Interviewer: The target is the SseB protein N-terminal domain-containing protein from Pseudonocardiales: MEDRPVIPPMVYLACDSVDGDDFIVHVRATKDDERAVFVYSAYDRLLNCCGPHQRWVVLPTRNLERVAEHVHFDMILIDIEMPEELRRKAA

The starting nanobody, numbered sequentially along its chain, is: QVQLQESGGGLVQAGGSLRLSCAASGSTSGITMLGWYRQAPGKQRELVAHSLPGGLRLYADSVKGRFTISRDNAKNTVYLQMNSLKPEDTAVYYCNAVVETGEYETEHYWGQGTQVTVSS

The predicted pose of the binder on its target:
Amino acid sequence: MEDRPVIPPMVYLACDSVDGDDFIVHVRATKDDERAVFVYSAYDRLLNCCGPHQRWVVLPTRNLERVAEHVHFDMILIDIEMPEELRRKAA
Amino acid sequence: QVQLQESGGGLVQAGGSLRLSCAASGSTSGITMLGWYRQAPGKQRELVAHSLPGGLRLYADSVKGRFTISRDNAKNTVYLQMNSLKPEDTAVYYCNAVVETGEYETEHYWGQGTQVTVSS
């Protein structure tokens, strides 16, 4: 069954690095030169889509606009499976 | 309506440290985000680090683990601690304040910039 995007009030934002409240957003360029960020509606969804080593922060969904003030991206991918080759490996 | 004054720039050898400060004045109650960008000659201005609502602090990948942003709310001041400086960190560093002016609109205010030069 194909899921429709659902945007809850809080989301898990995929990050390249997290240390306490300090974070670096994971941004991925698509084949068409569009830039995407990855968000997840629940922790178990993040685990299933990204694996156990994915870093993340939780933030109110409205604060994605605040991230967009500083980080260029063209789209937000909600609950999308991270391709296996792009998943983080164990530290 | 918002005035930003940077300080703390200068010349430093690679591996060294600097601490930048930015004091905000004027209509400061509307500032939702306060942070740092930089611009090297011939390059586009890029994010360094920024404070977000809710206490999260956003960093560019290029400064991972080396730079730390912090705030002193009583002084309306944001700081950037820069450690393990590299020649590629050489740039004019600009303080940036973001004010929400409407439901979909923001306004950015910028300082005049402070030069950071990292020699090898």
């Amino acid at each position: 069954m194909e899921d429709r995007p659902v945007i809850p009030p809080m989301v898990y934002l995929a990050c390249d690095s997290v240390d306490g409240d300090d974070f670096i957003v994971h941004v991925r360029a698509t084949k068409d030169d569009e830039r995407a960020v990855f968000v997840y509606s629940a922790y178990d969804r993040l685990l299933n889509c990204c694996g156990p080593h994915q870093r993340w922060v939780v933030l109110p969904t409205r604060n994605l606009e605040r991230v967009a003030e500083h980080v260029h991206f063209d789209m937000i991918l909600i609950d999308i499976e991270m391709p296996e080759e792009l998943r983080r490996k164990a530290a | 309506q918002v005035q930003l004054q940077e300080s703390g720039g200068g010349l430093v050898q690679a591996g060294g440290s600097l601490r930048l400060s930015c004091a905000a004045s004027g209509s400061t109650s509307g500032i939702t985000m306060l942070g740092w960008y930089r611009q090297a000659p011939g390059k586009q201005r890029e994010l360094v680090a920024h404070s977000l609502p809710g206490g999260l602090r956003l960093y560019a990948d290029s400064v991972k683990g080396r730079f730390t942003i912090s705030r002193d709310n009583a002084k309306n001041t944001v700081y950037l601690q820069m450690n393990s400086l590299k020649p590629e960190d050489t740039a004019v560093y600009y303080c940036n304040a973001v004010v929400e002016t409407g439901e979909y609109e923001t306004e950015h205010y910028w300082g005049q910039g402070t030069q950071v030069t990292v020699s090898s």

Designer: Every structure and binding effect here is a computed prediction, presumably a reasonable guess, and none is measured.

Interviewer: Does Thr106 to Ser, in the binder's CDR3, make it tighter or looser?

Designer: Tighter, as predicted, so this becomes the incumbent. Serine keeps the hydrogen bond to target Glu69 but stops packing against it, and binder Tyr37 loses its bond to that residue's backbone. These losses don't explain the gain.

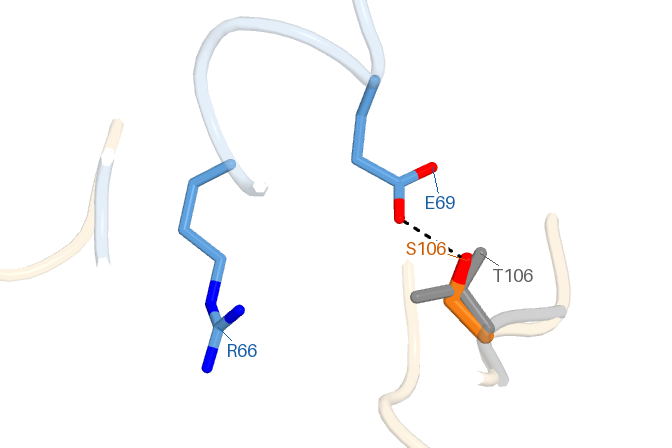
Thr106 to Ser near Arg66 and Glu69, with the old side chain gray, the new one orange and target residues blue. These views use one predicted model apiece and draw its polar contacts as dashes; only those that persist from model to model count as bonds in the text.

Interviewer: Is binding gained or reduced with Met33 to Val, in CDR1?

Designer: Greatly reduced in the prediction, with no reliable pose. Methionine lies against Arg66, Glu69 and His70 on the target's helix. Short, branched valine probably loses that fit and offers no polar bond in exchange.

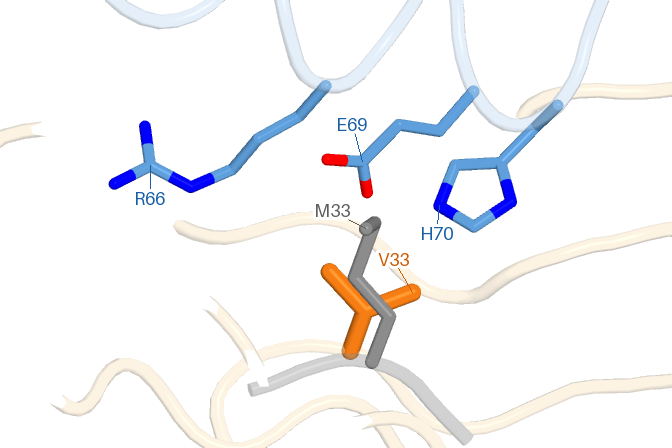
Met33 to Val beside target Arg66, Glu69 and His70.

Interviewer: How does Arg57 to Glu, in CDR2, change affinity?

Designer: It is expected to lower it sharply. Arginine forms a salt bridge with target Asp22, while its backbone pairs with target Asp21 and Phe23. Glutamate presumably repels those aspartates, and no convincing complex emerges.

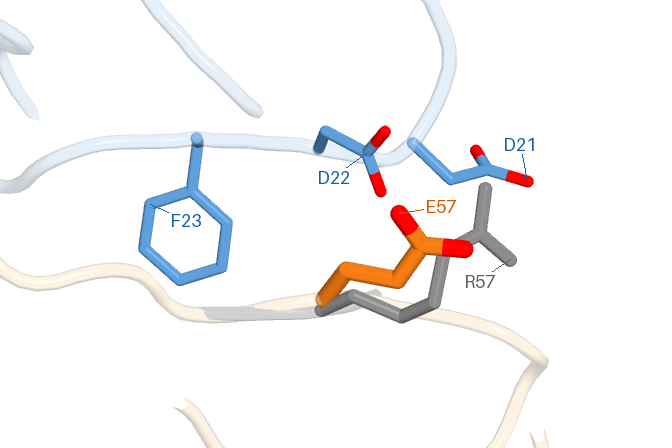
Arg57 to Glu, laid onto the earlier pose, with target Asp21, Asp22 and Phe23.

Interviewer: Is the CDR3 variant Asn96 to Lys tighter or looser than the incumbent?

Designer: Far looser, by prediction, and its placement is uncertain. Asparagine only grazes target His70, so lost contacts explain little. There may be no room for a long, charged side chain.

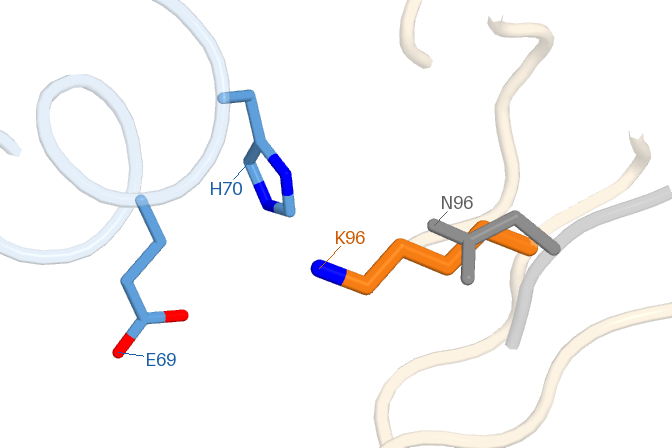
Asn96 to Lys near target Glu69 and His70.

Interviewer: Do Ser106 to Val and His108 to Tyr together gain or reduce binding?

Designer: They reduce modelled binding. Both original CDR3 residues hydrogen-bond to target Glu69. The variant sits differently: valine has no steady partner, while tyrosine touches target Val6 and bonds to the backbone of target Ile7. Losing the hold on Glu69 may matter, but neither mutation is tested alone.

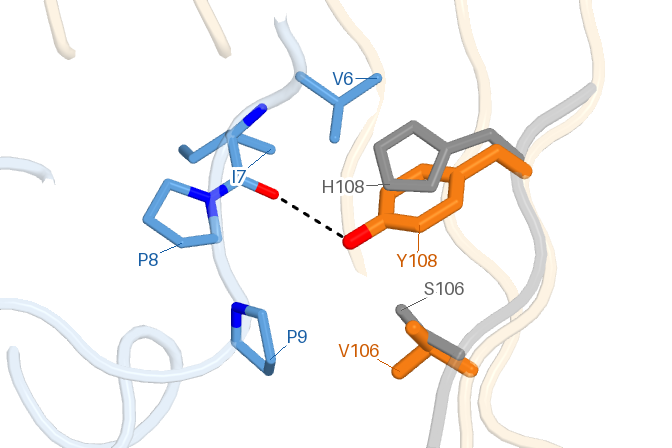
Ser106 to Val and His108 to Tyr, with the old binder laid onto the new pose, near target Val6, Ile7, Pro8 and Pro9.

Interviewer: What do Leu58 to Gly and Ser106 to Gln do to affinity?

Designer: Predicted affinity falls steeply, leaving no dependable pose. Leu58, in CDR2, nestles against target Phe23, His70 and Val71, spanning strand and helix. Glycine would empty that space, and glutamine might disturb the bond to target Glu69. Either could be responsible.

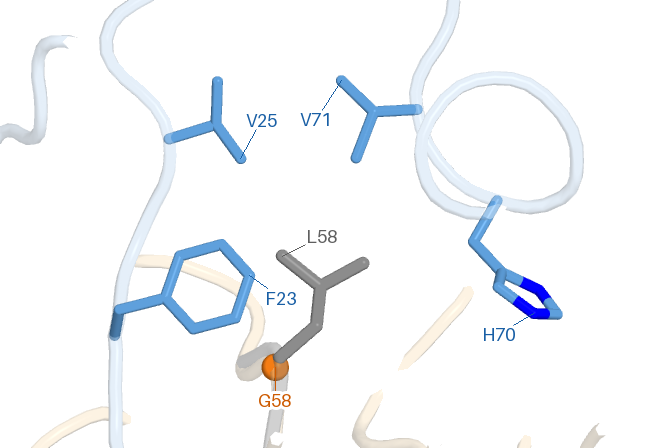
Leu58 to Gly, laid onto the earlier pose, with target Phe23, His70 and Val71.

Interviewer: Tighter or looser with His50 to Leu and Tyr59 to Asn, both in CDR2?

Designer: Looser, as modelled. Leucine still meets target His70. Asparagine keeps the hydrogen bonds to target Asp22 and Phe23 but loses tyrosine's packing against Asp22. Binder Met33 and Pro53 also trade some helix contacts for target Asn63. The fit may be poorer, though I can't assign that to one mutation.

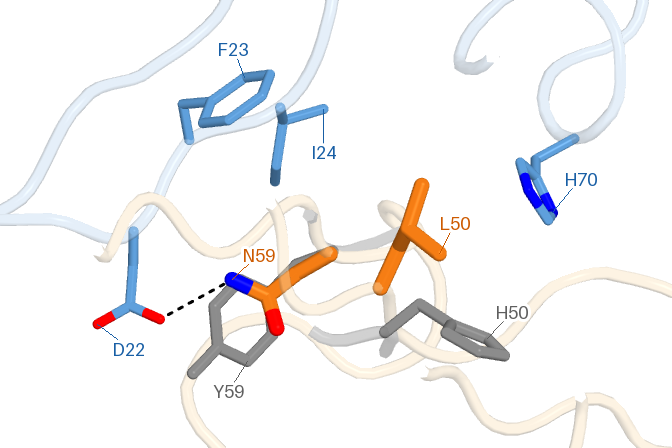
His50 to Leu and Tyr59 to Asn with target Asp22, Phe23 and His70.

Interviewer: Is binding gained or reduced with Met33 to Trp plus Leu52 to His?

Designer: Computed binding is much reduced, with no settled pose. Tryptophan may crowd the target helix where methionine fits, and histidine puts a polar ring where CDR2's Leu52 touches target Phe23. Their effects can't be separated.

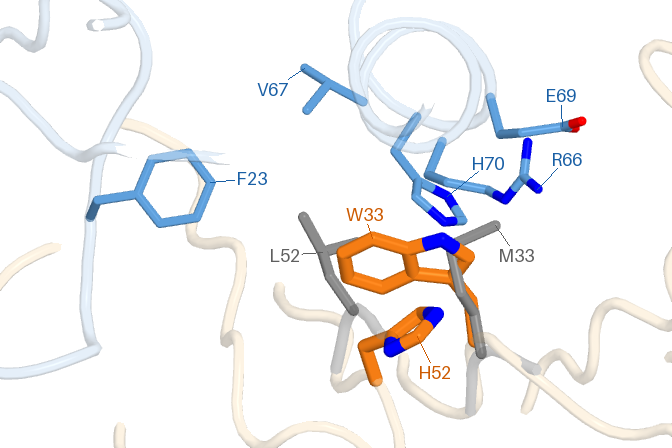
Met33 to Trp and Leu52 to His, laid onto the earlier pose, with target Phe23, Arg66, Glu69 and His70.

Interviewer: How does Glu100 to Gln, in CDR3, change affinity?

Designer: It lowers predicted affinity a great deal, and the binder can't be placed reliably. Glutamate rests against target Arg66 and forms a salt bridge with it. Glutamine is similar in size but neutral, suggesting that Arg66 needs a negative partner.

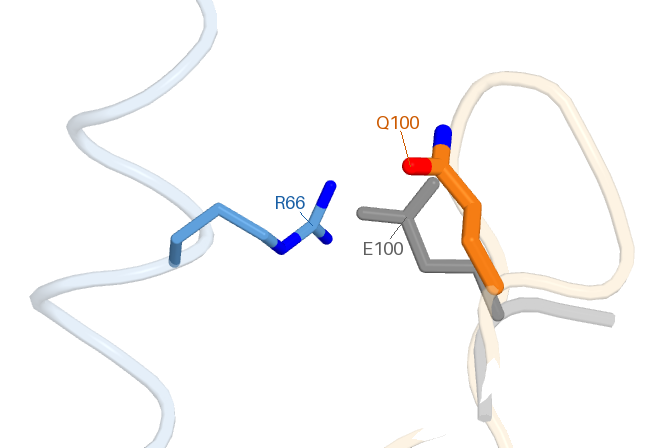
Glu100 to Gln beside target Arg66.

Interviewer: Is Leu56 to Ile, in CDR2, a tighter or looser binder?

Designer: Much looser in the prediction, without a credible pose. Leucine fits against target Asp21, Phe23 and Val57. Isoleucine is equally large and greasy but branches nearer the backbone, so shape seems to matter.

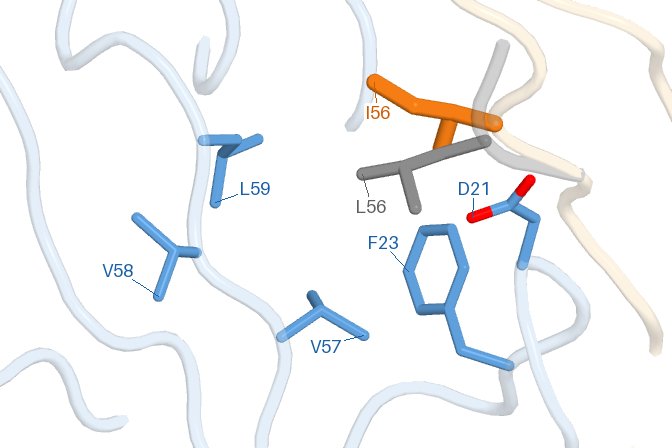
Leu56 to Ile, laid onto the earlier pose, with target Asp21, Phe23 and Val57.

Interviewer: And is binding gained or reduced with Leu56 to Val?

Designer: Heavily reduced, as computed, and again the pose is unresolved. Valine shares isoleucine's early branch and is shorter, so it probably can't reproduce leucine's packing either.

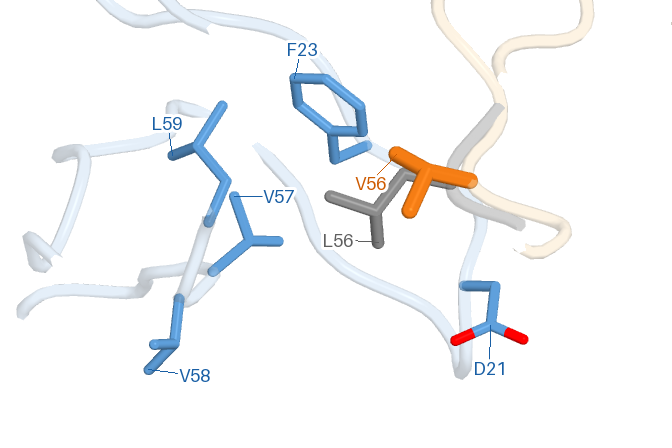
Leu56 to Val, laid onto the earlier pose, with target Asp21, Phe23 and Val57.

Interviewer: How does affinity respond to Tyr59 to Asn with Asn96 to Tyr?

Designer: It is predicted to drop sharply, with no trustworthy complex. The binder gives up the ring that lies against target Asp22 and adds one near target His70. Crowding at position 96 would fit the lysine result, but Asn59 also appears in an earlier losing variant, so both remain suspects.

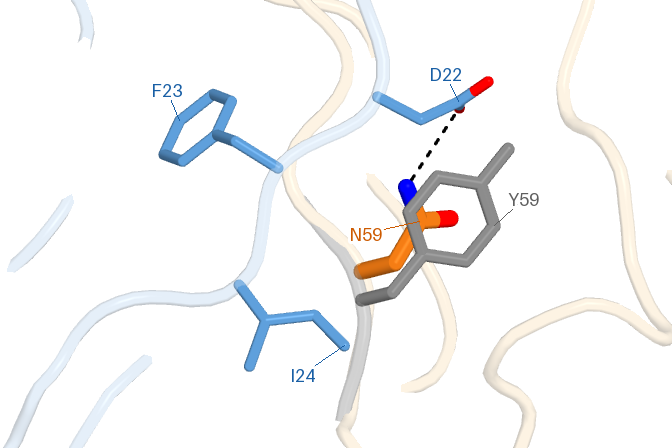
Tyr59 to Asn beside target Asp22, Phe23 and Ile24.

Interviewer: Tighter or looser with Thr32 to Ile, in CDR1?

Designer: Tighter, by prediction, and it joins Ser106 in the incumbent. Threonine has no steady contact, whereas isoleucine leans on target Arg66, plausibly using the hydrocarbon stretch of that side chain. Binder Tyr37 also regains its bond to the backbone of target Glu69.

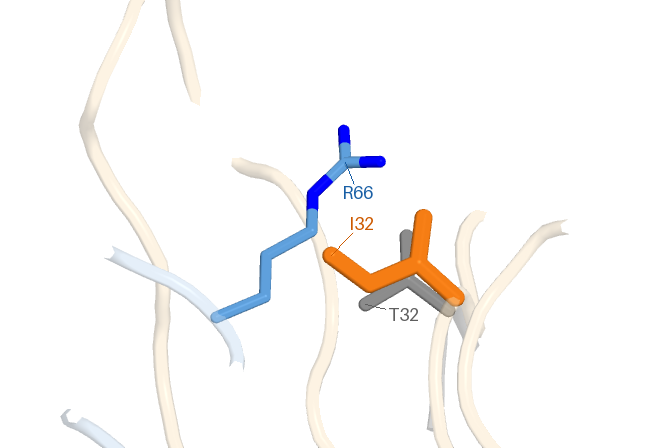
Thr32 to Ile beside target Arg66.

Interviewer: Is binding gained or reduced with Leu58 to Gln?

Designer: Modelled binding is greatly reduced, and no clear pose remains. Where leucine meets target Phe23, His70 and Val71, a polar amide would probably be buried without enough hydrogen-bond partners.

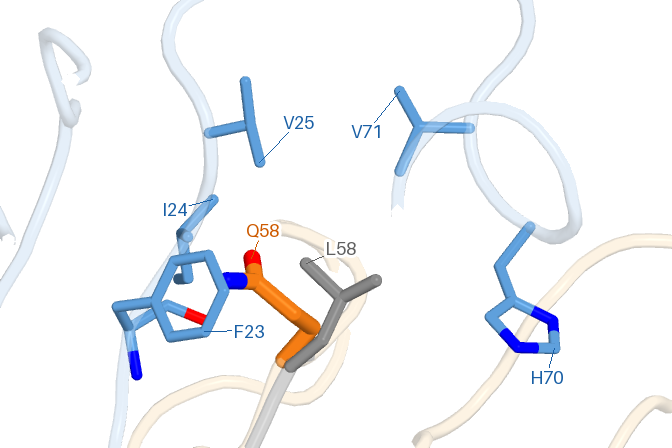
Leu58 to Gln, laid onto the earlier pose, with target Phe23, His70 and Val71.

Interviewer: How do Met33 to Asp and Gly55 to His change affinity?

Designer: They are expected to raise it, and both enter the incumbent. Aspartate loses methionine's contact with target Glu69 but still touches Arg66 and His70, adding a salt bridge to the first and a hydrogen bond to the second. CDR2 position 55 only brushes target Asp21, before and after.

Elsewhere, binder Glu100 loses its bridge to Arg66, so Asp33 may take over that role. Binder Leu52 shifts from target Phe23 to Arg66, and binder Val98 and His108 gain packing against Glu69, while Tyr37 loses its bond to that backbone. The contacts point toward aspartate, but no variant isolates it.

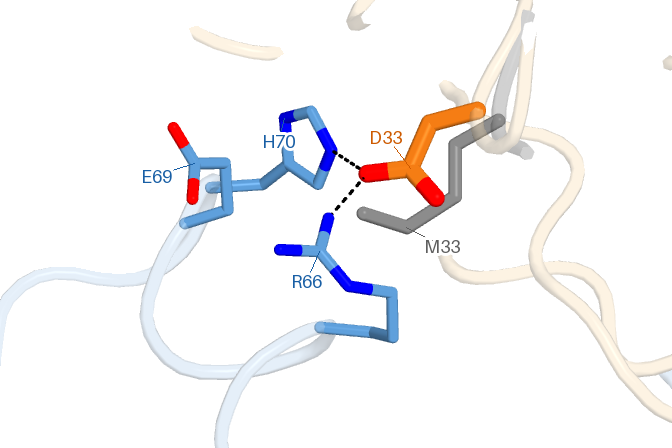
Met33 to Asp with target Arg66, Glu69 and His70.

Interviewer: Does Leu58 to Phe make the binder tighter or looser?

Designer: Far looser, as predicted, with no well-defined pose. Phenylalanine is hydrophobic too, but its rigid ring may not fit among target Phe23, His70 and Val71.

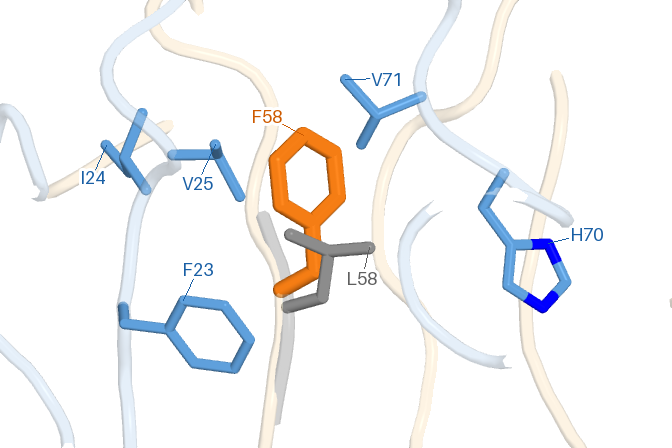
Leu58 to Phe, laid onto the earlier pose, with target Phe23, His70 and Val71.

Interviewer: Which design comes out best overall?

Designer: The one carrying Thr32 to Ile, Met33 to Asp, Gly55 to His and Thr106 to Ser. It has a confidently modelled interface and is predicted to bind far better than the start: QVQLQESGGGLVQAGGSLRLSCAASGSTSGIIDLGWYRQAPGKQRELVAHSLPGHLRLYADSVKGRFTISRDNAKNTVYLQMNSLKPEDTAVYYCNAVVETGEYESEHYWGQGTQVTVSS

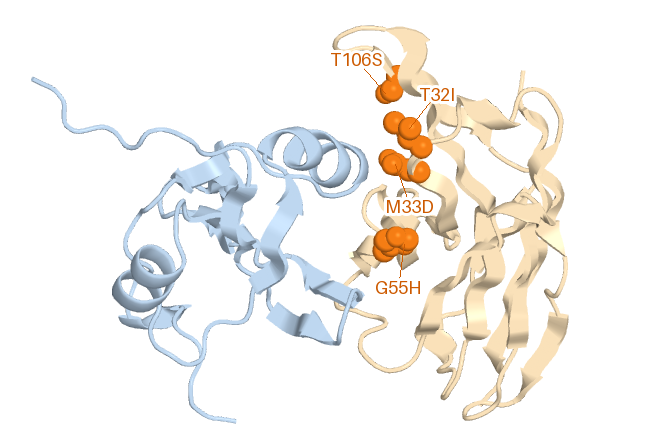
The whole final complex, with the target pale blue, the binder pale orange and side chains that differ from the start as orange spheres.

Interviewer: What does this target want from a binder?

Designer: The predictions favor a hold on two neighboring surfaces. Along the target's Asp21 to Phe23 stretch, binder Arg57 and Tyr59 pair backbone to backbone, with arginine's positive charge facing target Asp22. Leucines at binder positions 56 and 58 pack against target Phe23, and no replacement tried at either is tolerated.

On the helix, they favor hydrophobic packing against target Arg66 from binder Ile32, plus an acidic partner, supplied by Glu100 or, in the best design, Asp33. Target Glu69 suits hydrogen-bond donors such as binder Ser106 and His108, while target His70 takes hydrogen bonds from binder Asp33 and Tyr37.

In the binder, they disfavor an acid at 57, valine at 33, early branching at 56, polarity or extra bulk at 58, and probably large side chains at 96. Even a conservative swap can be costly if it changes a leucine's shape or leaves target Arg66 without an opposite charge.